Side-chain changes in a minibinder against translation initiation factor 6

Target, translation initiation factor 6 from Saccharolobus islandicus: MNLQRLSIFGTDNIGVYIYTNNKYTVVPRGLDSETKENIVQILGTELIEAEISRSFLLGIFISGNDNGILLPKSTIDDEFRFLKENLRDCRVEVLNSKVTALGNTILTNNKAALIYPEFNDIEEKIIKETLGVEEIRRGKIAQMITVGSVGVVTNKGGLVHVDTSEKELKELEKLFGVKIDIGTVNFGSVFIRSGLVANDKGTLVGASTTGPEILRIQKALGE

Starting binder, 63 residues: MDYKNMSVDELYEVLKKVKDKEKIREIIKSFKDLKKIVFVLIQIFPVEDSELAEVLKELLKEL

Folding the sequences together gives this model.
Amino acid sequence: MNLQRLSIFGTDNIGVYIYTNNKYTVVPRGLDSETKENIVQILGTELIEAEISRSFLLGIFISGNDNGILLPKSTIDDEFRFLKENLRDCRVEVLNSKVTALGNTILTNNKAALIYPEFNDIEEKIIKETLGVEEIRRGKIAQMITVGSVGVVTNKGGLVHVDTSEKELKELEKLFGVKIDIGTVNFGSVFIRSGLVANDKGTLVGASTTGPEILRIQKALGE
Amino acid sequence: MDYKNMSVDELYEVLKKVKDKEKIREIIKSFKDLKKIVFVLIQIFPVEDSELAEVLKELLKEL
Repeated sequence: MNLQRLSIFGTDNIGVYIYTNNKYTVVPRGLDSETKENIVQILGTELIEAEISRSFLLGIFISGNDNGILLPKSTIDDEFRFLKENLRDCRVEVLNSKVTALGNTILTNNKAALIYPEFNDIEEKIIKETLGVEEIRRGKIAQMITVGSVGVVTNKGGLVHVDTSEKELKELEKLFGVKIDIGTVNFGSVFIRSGLVANDKGTLVGASTTGPEILRIQKALGE
Repeated sequence: MDYKNMSVDELYEVLKKVKDKEKIREIIKSFKDLKKIVFVLIQIFPVEDSELAEVLKELLKEL
């Protein structure tokens, strides 16, 4: 499996800033050329530089899979238009919801989504339609309502919060159709998405992620 | 109020109710590891529509 350590803006919380799927990777402006080249080499996608809500917190605000990408209500019209024009091979939709941290609240691959429990039925239907998933479920991971912050799933595997029970893991595996393991990133963090940016092609990990953590990540994601 | 002995979830619930941005900044800046607390808080909220969310975004630009 193709894997590299990364730090950006002086932090190993790379997944707060980076969104990826198998078609596109969206990053903040101002990354140096070497960093952008490494991201493209590892994730194997086109690279798009953008903001959402006048912010570089792309991993917080963007959620999606290879079929569709959801942007929060707070997305500025110019930001939406830019992304819609540059992400031509998938749906790009603004979700009209008070829930704006979509990357924190939606965990998805191409088969399924797990979403923040307080999304309503209308919002759930729109999320399901935009992501083109077979299954969608409201729930928690390890008692955390921000399911997107504490997990990463691809179409090959997943890694979630270390306190996820065996029963819960089996339910997640059934939902997403892939093997899912528990682990940490960034030297013991439970915020998996913060230190793990992965698609089916490659994996970026936060710079402080240890050798044992990397071995767990490789096992979970590298089939 | 003893913010430093709160769990992160307790701190989030207290801070999201505060309307005064400068009070929020003062409380958050009182933590020894400012960067760590800001990155944890930004990951546990589902909604952007509070003064806390605006302060966290501002602090991240300063760090």

The binder's third helix lies across a largely nonpolar site that includes target Val16, Tyr17, Ile60 and Phe191. The following loop makes backbone hydrogen bonds with target Thr100 and Ala101, and the fourth helix rests on target Leu57. All structures and binding effects here are computed, not measured. Each round alters the baseline, the best design so far.

1. F39Y adds a hydroxyl to binder Phe39, which sits in helix 3 against target Thr11, Asn13, Val16 and Tyr17. What happens to binding in this variant? Prediction: It likely stays put, and the baseline stands. Tyr39 keeps those neighbors and hydrogen-bonds to target Tyr17, but the binder's loop loses contacts with target Lys98 and Ser53, perhaps offsetting the gain.

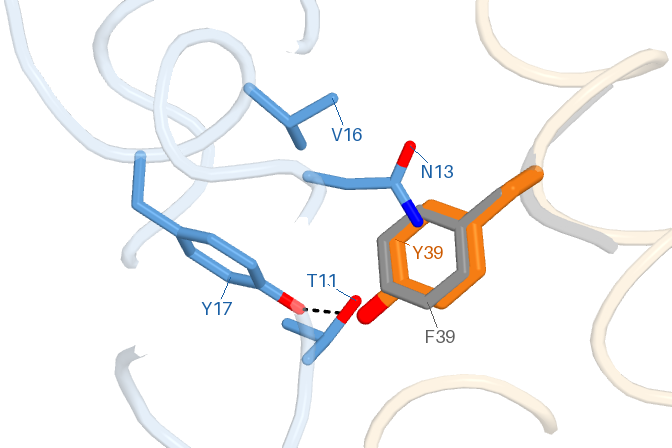
F39Y beside target Thr11, Asn13, Val16 and Tyr17, with the old side chain gray, the new one orange and target residues blue. Only one of the repeated predictions is pictured each time, with dashes for its possible hydrogen bonds; the text follows the consensus of the predictions, so the two can differ.

2. P46N+V47W+K57Y replaces loop residues touching target Tyr116 and Lys98, and a helix 4 lysine touching target Leu57. Would dropping this variant mean missing a better binder? Prediction: No, drop it; binding is expected to decline. Binder Trp47 settles among target Leu57, Ile60 and Phe61, while Asn46 and Tyr57 gain hydrogen bonds. However, binder Phe39 leaves target Val16 and Tyr17, and binder Val40 leaves target Phe191. Accommodating the new bulk may displace helix 3.

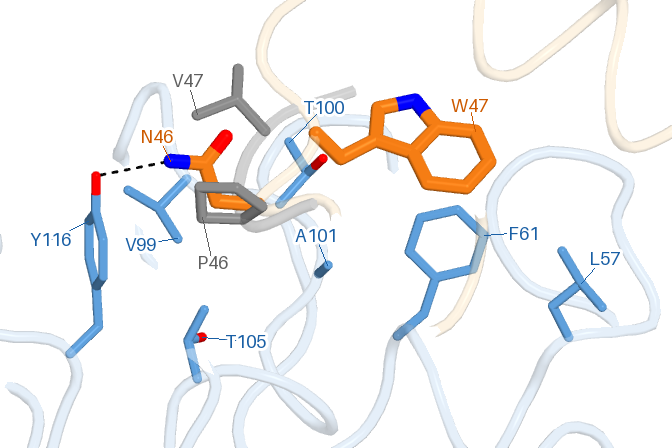
P46N+V47W with target Leu57, Phe61, Thr100 and Tyr116.

3. Q43D+P46A+K57Q alters binder Gln43, in helix 3 against target Val16 and Phe191, along with the residues touching target Tyr116 and Leu57. Could it cost the binder some grip? Prediction: No, the modelled grip stays as before, and so does the baseline. Binder Asp43 forms a salt bridge with target Arg193 and a hydrogen bond with target Ser194. Reduced packing on target Tyr17 and Leu57 may cancel these polar gains.

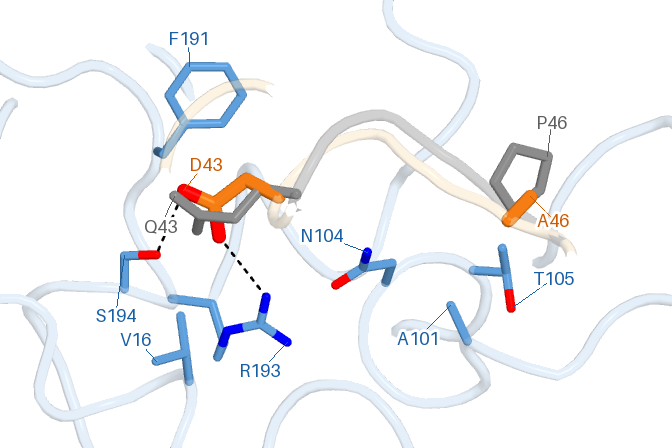
Q43D+P46A with target Ala101, Phe191, Arg193 and Ser194.

4. I42N+Q43L+P46L changes binder Ile42, in helix 3 against target Leu57 and Ile60, and puts leucines at the positions facing target Phe191 and Tyr116. What happens to binding? Prediction: It likely falls sharply, so the variant is set aside. Both leucines keep their positions' contacts, but binder Asn42 loses target Leu57. A polar amide on this greasy patch is a plausible cause, though the change is never tested alone.

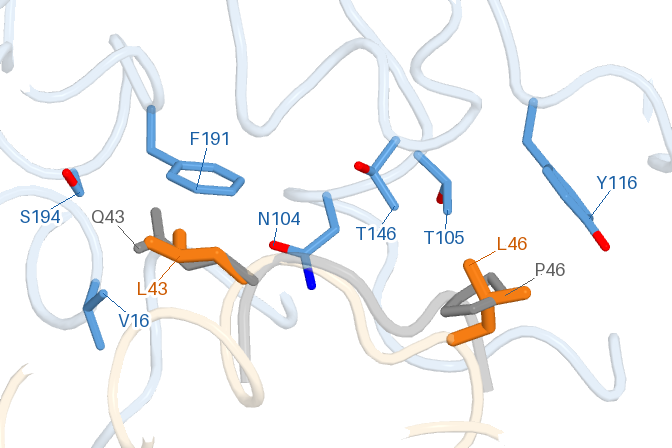
Q43L+P46L with target Val16, Tyr116, Phe191 and Ser194.

5. P46Y replaces the loop proline, which touches target Tyr116 and pairs its backbone with target Thr100 and Ala101. Would skipping it mean missing a better binder? Prediction: No, it is expected to bind about the same, and the baseline stays. Binder Tyr46 keeps these contacts and also reaches target Ile145. The backbone pairing may matter more here than the side chain.

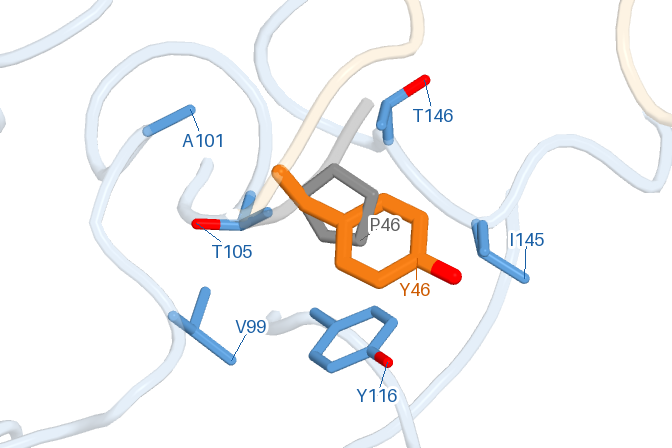
P46Y with target Ala101, Tyr116 and Ile145.

6. Q43F+E48S+K57F places aromatic rings at the positions touching target Phe191 and Leu57. It also shortens binder Glu48, a loop residue hydrogen-bonded to target Ser53 and Ser74. Could this weaken the binder's hold? Prediction: Yes, the computed hold loosens, and the changes are discarded. Binder Phe43 packs broadly and Phe57 adds target Phe61, but Ser48 reaches neither target serine, bonding to target Thr100 instead. The lost bonds, or crowding at position 43, could be responsible.

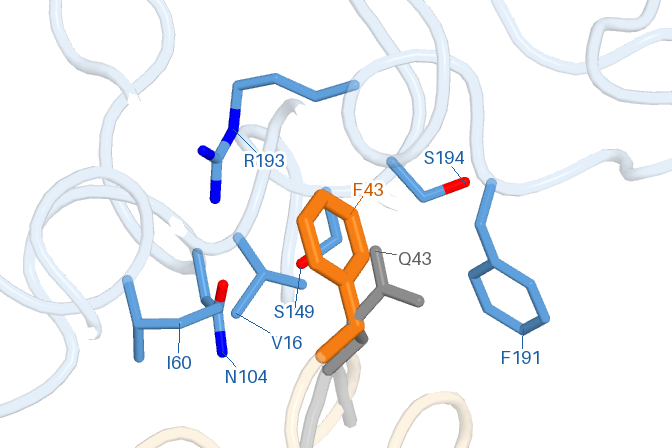
Q43F among target Val16, Ile60, Ser149, Phe191, Arg193 and Ser194.

7. F39L+P46L+L60I removes the ring lying on target Val16 and Tyr17, replaces the proline beside target Tyr116, and alters binder Leu60, in helix 4 against target Leu57. How does binding respond? Prediction: It likely goes down, leaving the baseline in place. Binder Leu39 retains only target Thr11 and Asn13, suggesting that it cannot cover the ring's patch. Binder Leu46 also moves to target Ile60 and Phe61, which could contribute, while binder Ile60 keeps its partner.

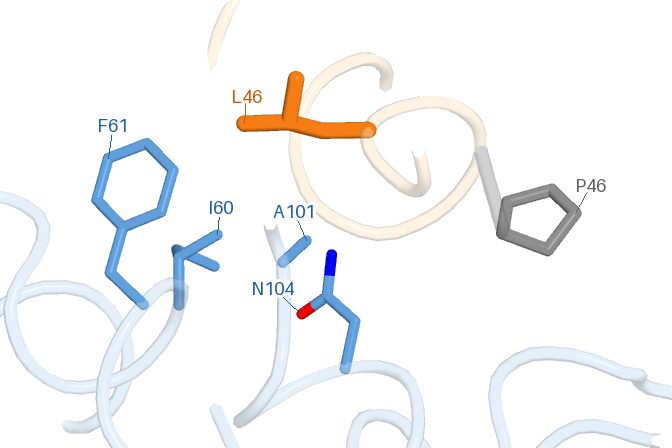
P46L with target Ile60, Phe61, Ala101 and Asn104, the old binder overlaid on the new pose.

8. P46F puts a plain aromatic ring at the loop position touching target Thr100, Ala101 and Tyr116. Would leaving it out forfeit a better binder? Prediction: No, modelled binding is about the same, and the baseline holds. Binder Phe46 turns toward target Ile60 and Phe61, while binder Val47 takes over the backbone pairing. The loop apparently can slide by one residue at little cost.

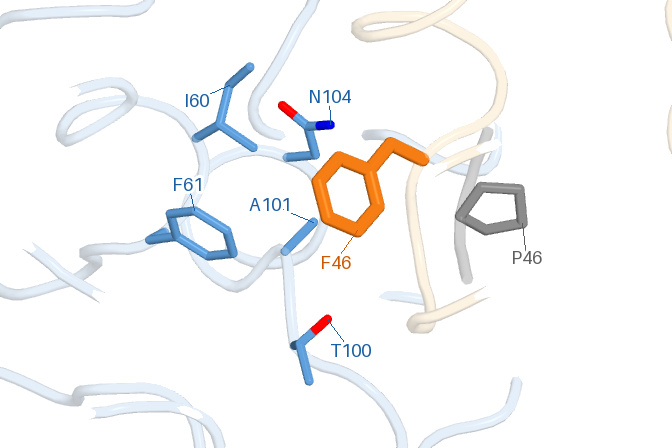
P46F with target Ile60, Phe61, Thr100 and Ala101, the old binder overlaid on the new pose.

9. P46Y+D49E+L60I changes the residues touching target Tyr116 and Leu57, and lengthens binder Asp49, a loop residue with no lasting target contact. Could this cost some grip? Prediction: No, the predicted grip tightens, and this variant becomes the baseline. Binder Tyr46 adds target Ile145, Glu49 grazes target Lys98, and binder Ile60 stays on target Leu57. Binder Phe45 gains target Ile60 and Phe61, and binder Lys57 bonds to target Ser53. Since P46Y alone is neutral, the benefit probably needs at least one companion change, perhaps to seat the loop better.

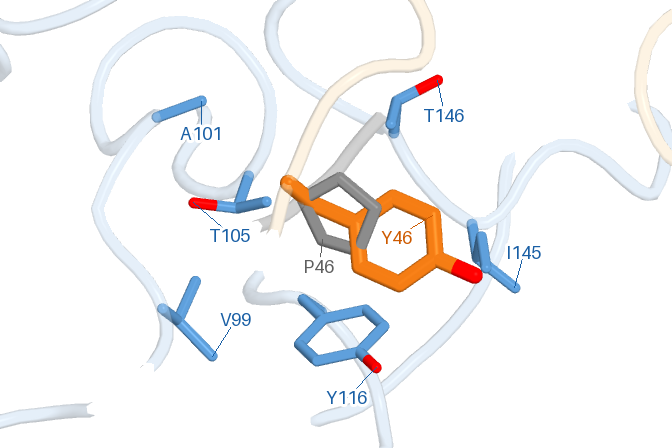
P46Y with target Val99, Tyr116, Ile145 and Thr146.

10. V40W+Y46I+K61Y alters binder Val40, in helix 3 on target Phe191; Tyr46, on target Tyr116 and Ile145; and Lys61, in helix 4 just brushing target Arg54. What happens to binding? Prediction: It likely holds steady, so nothing is carried forward. Binder Trp40 finds no new partner, Ile46 packs more widely, and Tyr61 bonds to the backbone of target Arg54. Lost hydrogen bonds to target Gly10 and Asn104 may balance these gains.

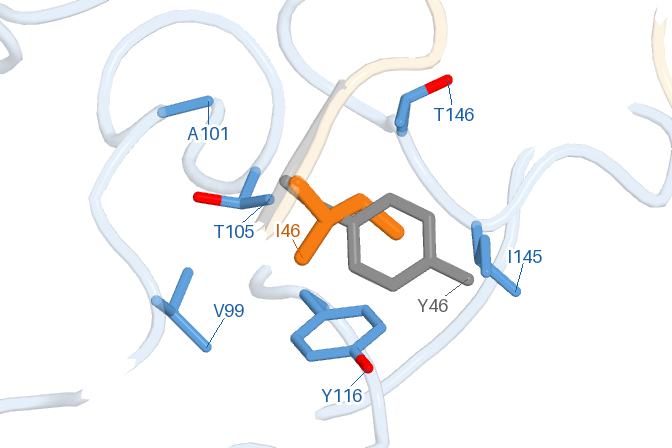
Y46I among target Val99, Thr105, Tyr116, Ile145 and Thr146.

11. Y46P+L52I+A53F restores proline in place of the tyrosine on target Tyr116 and Ile145, and changes two helix 4 residues without stable target contacts. Would dropping it mean missing a better binder? Prediction: No, drop it; computed binding declines. Binder Phe53 reaches target Phe61, while binder Phe45 loses target Ile60 and Phe61, and Pro46 falls short of target Ile145. The new ring may compete with Phe45, although the changes cannot be separated.

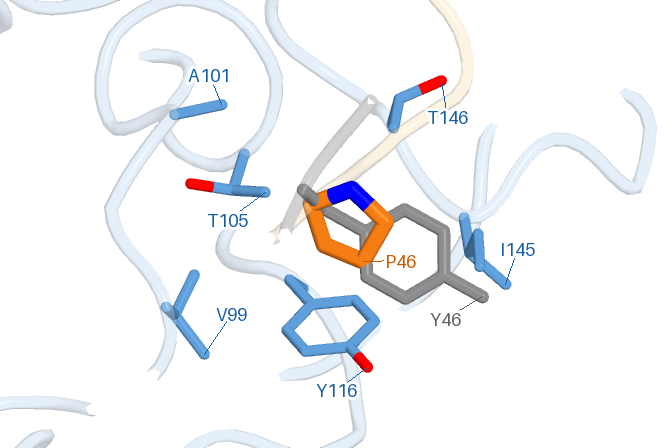
Y46P with target Ala101, Tyr116 and Ile145.

12. F39M+Y46A removes two binder rings, one spanning target Thr11, Asn13, Val16 and Tyr17, the other on target Tyr116 and Ile145. Could the grip suffer? Prediction: Yes, it is expected to loosen, and the baseline is retained. Binder Met39 touches only target Asn13, whereas Ala46 preserves backbone pairing. Alanine is tolerated in round 3, so the likelier cause is the missing ring at position 39, echoing round 7.

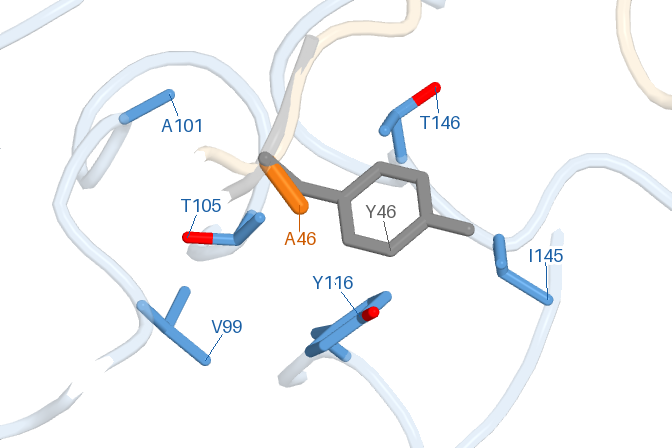
Y46A with target Ala101, Tyr116 and Ile145.

13. F39Y returns on the current baseline, where binder Phe39 still lies on target Thr11, Asn13, Val16 and Tyr17. What happens to binding? Prediction: It likely goes up slightly, and the variant becomes the baseline. Tyr39 again keeps the packing and hydrogen-bonds to target Tyr17, while binder Tyr46 replaces Phe45 against target Ile60 and Phe61. Given the neutral result in round 1, this small benefit seems to depend on the surrounding sequence.

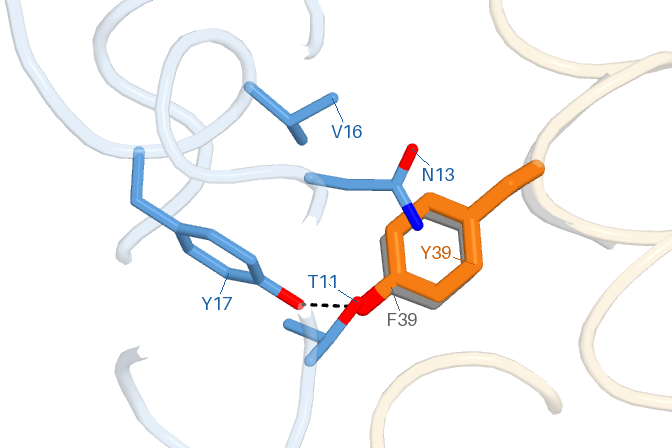
F39Y with target Thr11, Asn13, Val16 and Tyr17.

14. Q43M+I44K changes neighbors in helix 3. Binder Gln43 now touches target Phe191 and bonds through its backbone to target Thr146 and Ser149, while binder Ile44 lies on target Met144 and Phe191. Would omitting this pair mean missing a better binder? Prediction: Yes, keep it as the baseline; modelled binding improves. Met43 retains those bonds and packs against target Ser149, Phe191, Arg193 and Ser194. Lys44 keeps isoleucine's partners and adds a backbone hydrogen bond to target Thr146. Long, flexible side chains may fit this surface well, but neither change can be credited alone.

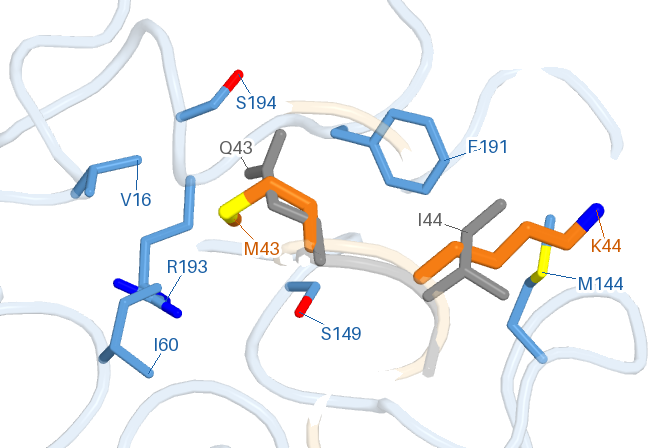
Q43M+I44K with target Met144, Ser149, Phe191, Arg193 and Ser194.

The best design overall carries F39Y+Q43M+I44K+P46Y+D49E+L60I and is predicted to bind far better than the start, with a confidently modelled interface: MDYKNMSVDELYEVLKKVKDKEKIREIIKSFKDLKKIVYVLIMKFYVEESELAEVLKELIKEL

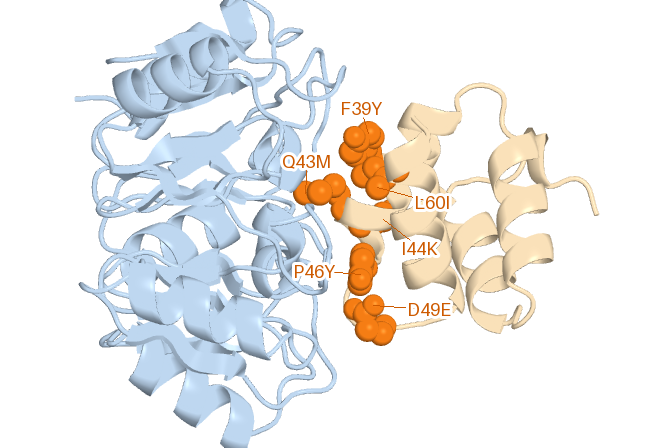
The final complex, with the target pale blue, the binder pale orange and side chains that differ from the start as orange spheres.

The predictions favor a binder anchored by helix 3. Position 39 wants an aromatic ring over target Val16 and Tyr17, with tyrosine at best slightly ahead of phenylalanine. Position 42 appears to need a hydrophobic side chain against target Ile60. Around target Phe191, valine suffices at 40, and methionine at 43 with lysine at 44 is the best pairing tried.

In the binder's loop, the predictions favor backbone pairing with target Thr100 and Ala101, through either position 46 or 47. Position 46 accepts varied side chains, with tyrosine gaining only alongside binder Glu49 and Ile60. In helix 4, binder Lys57 and Ile60 cover target Leu57.

The changes to avoid, all inferred from combined variants, are a nonaromatic residue at 39, a polar one at 42, a shortened side chain at 48, and bulky rings at 47 or 53. New contacts often bring no predicted gain when existing ones are lost along the way.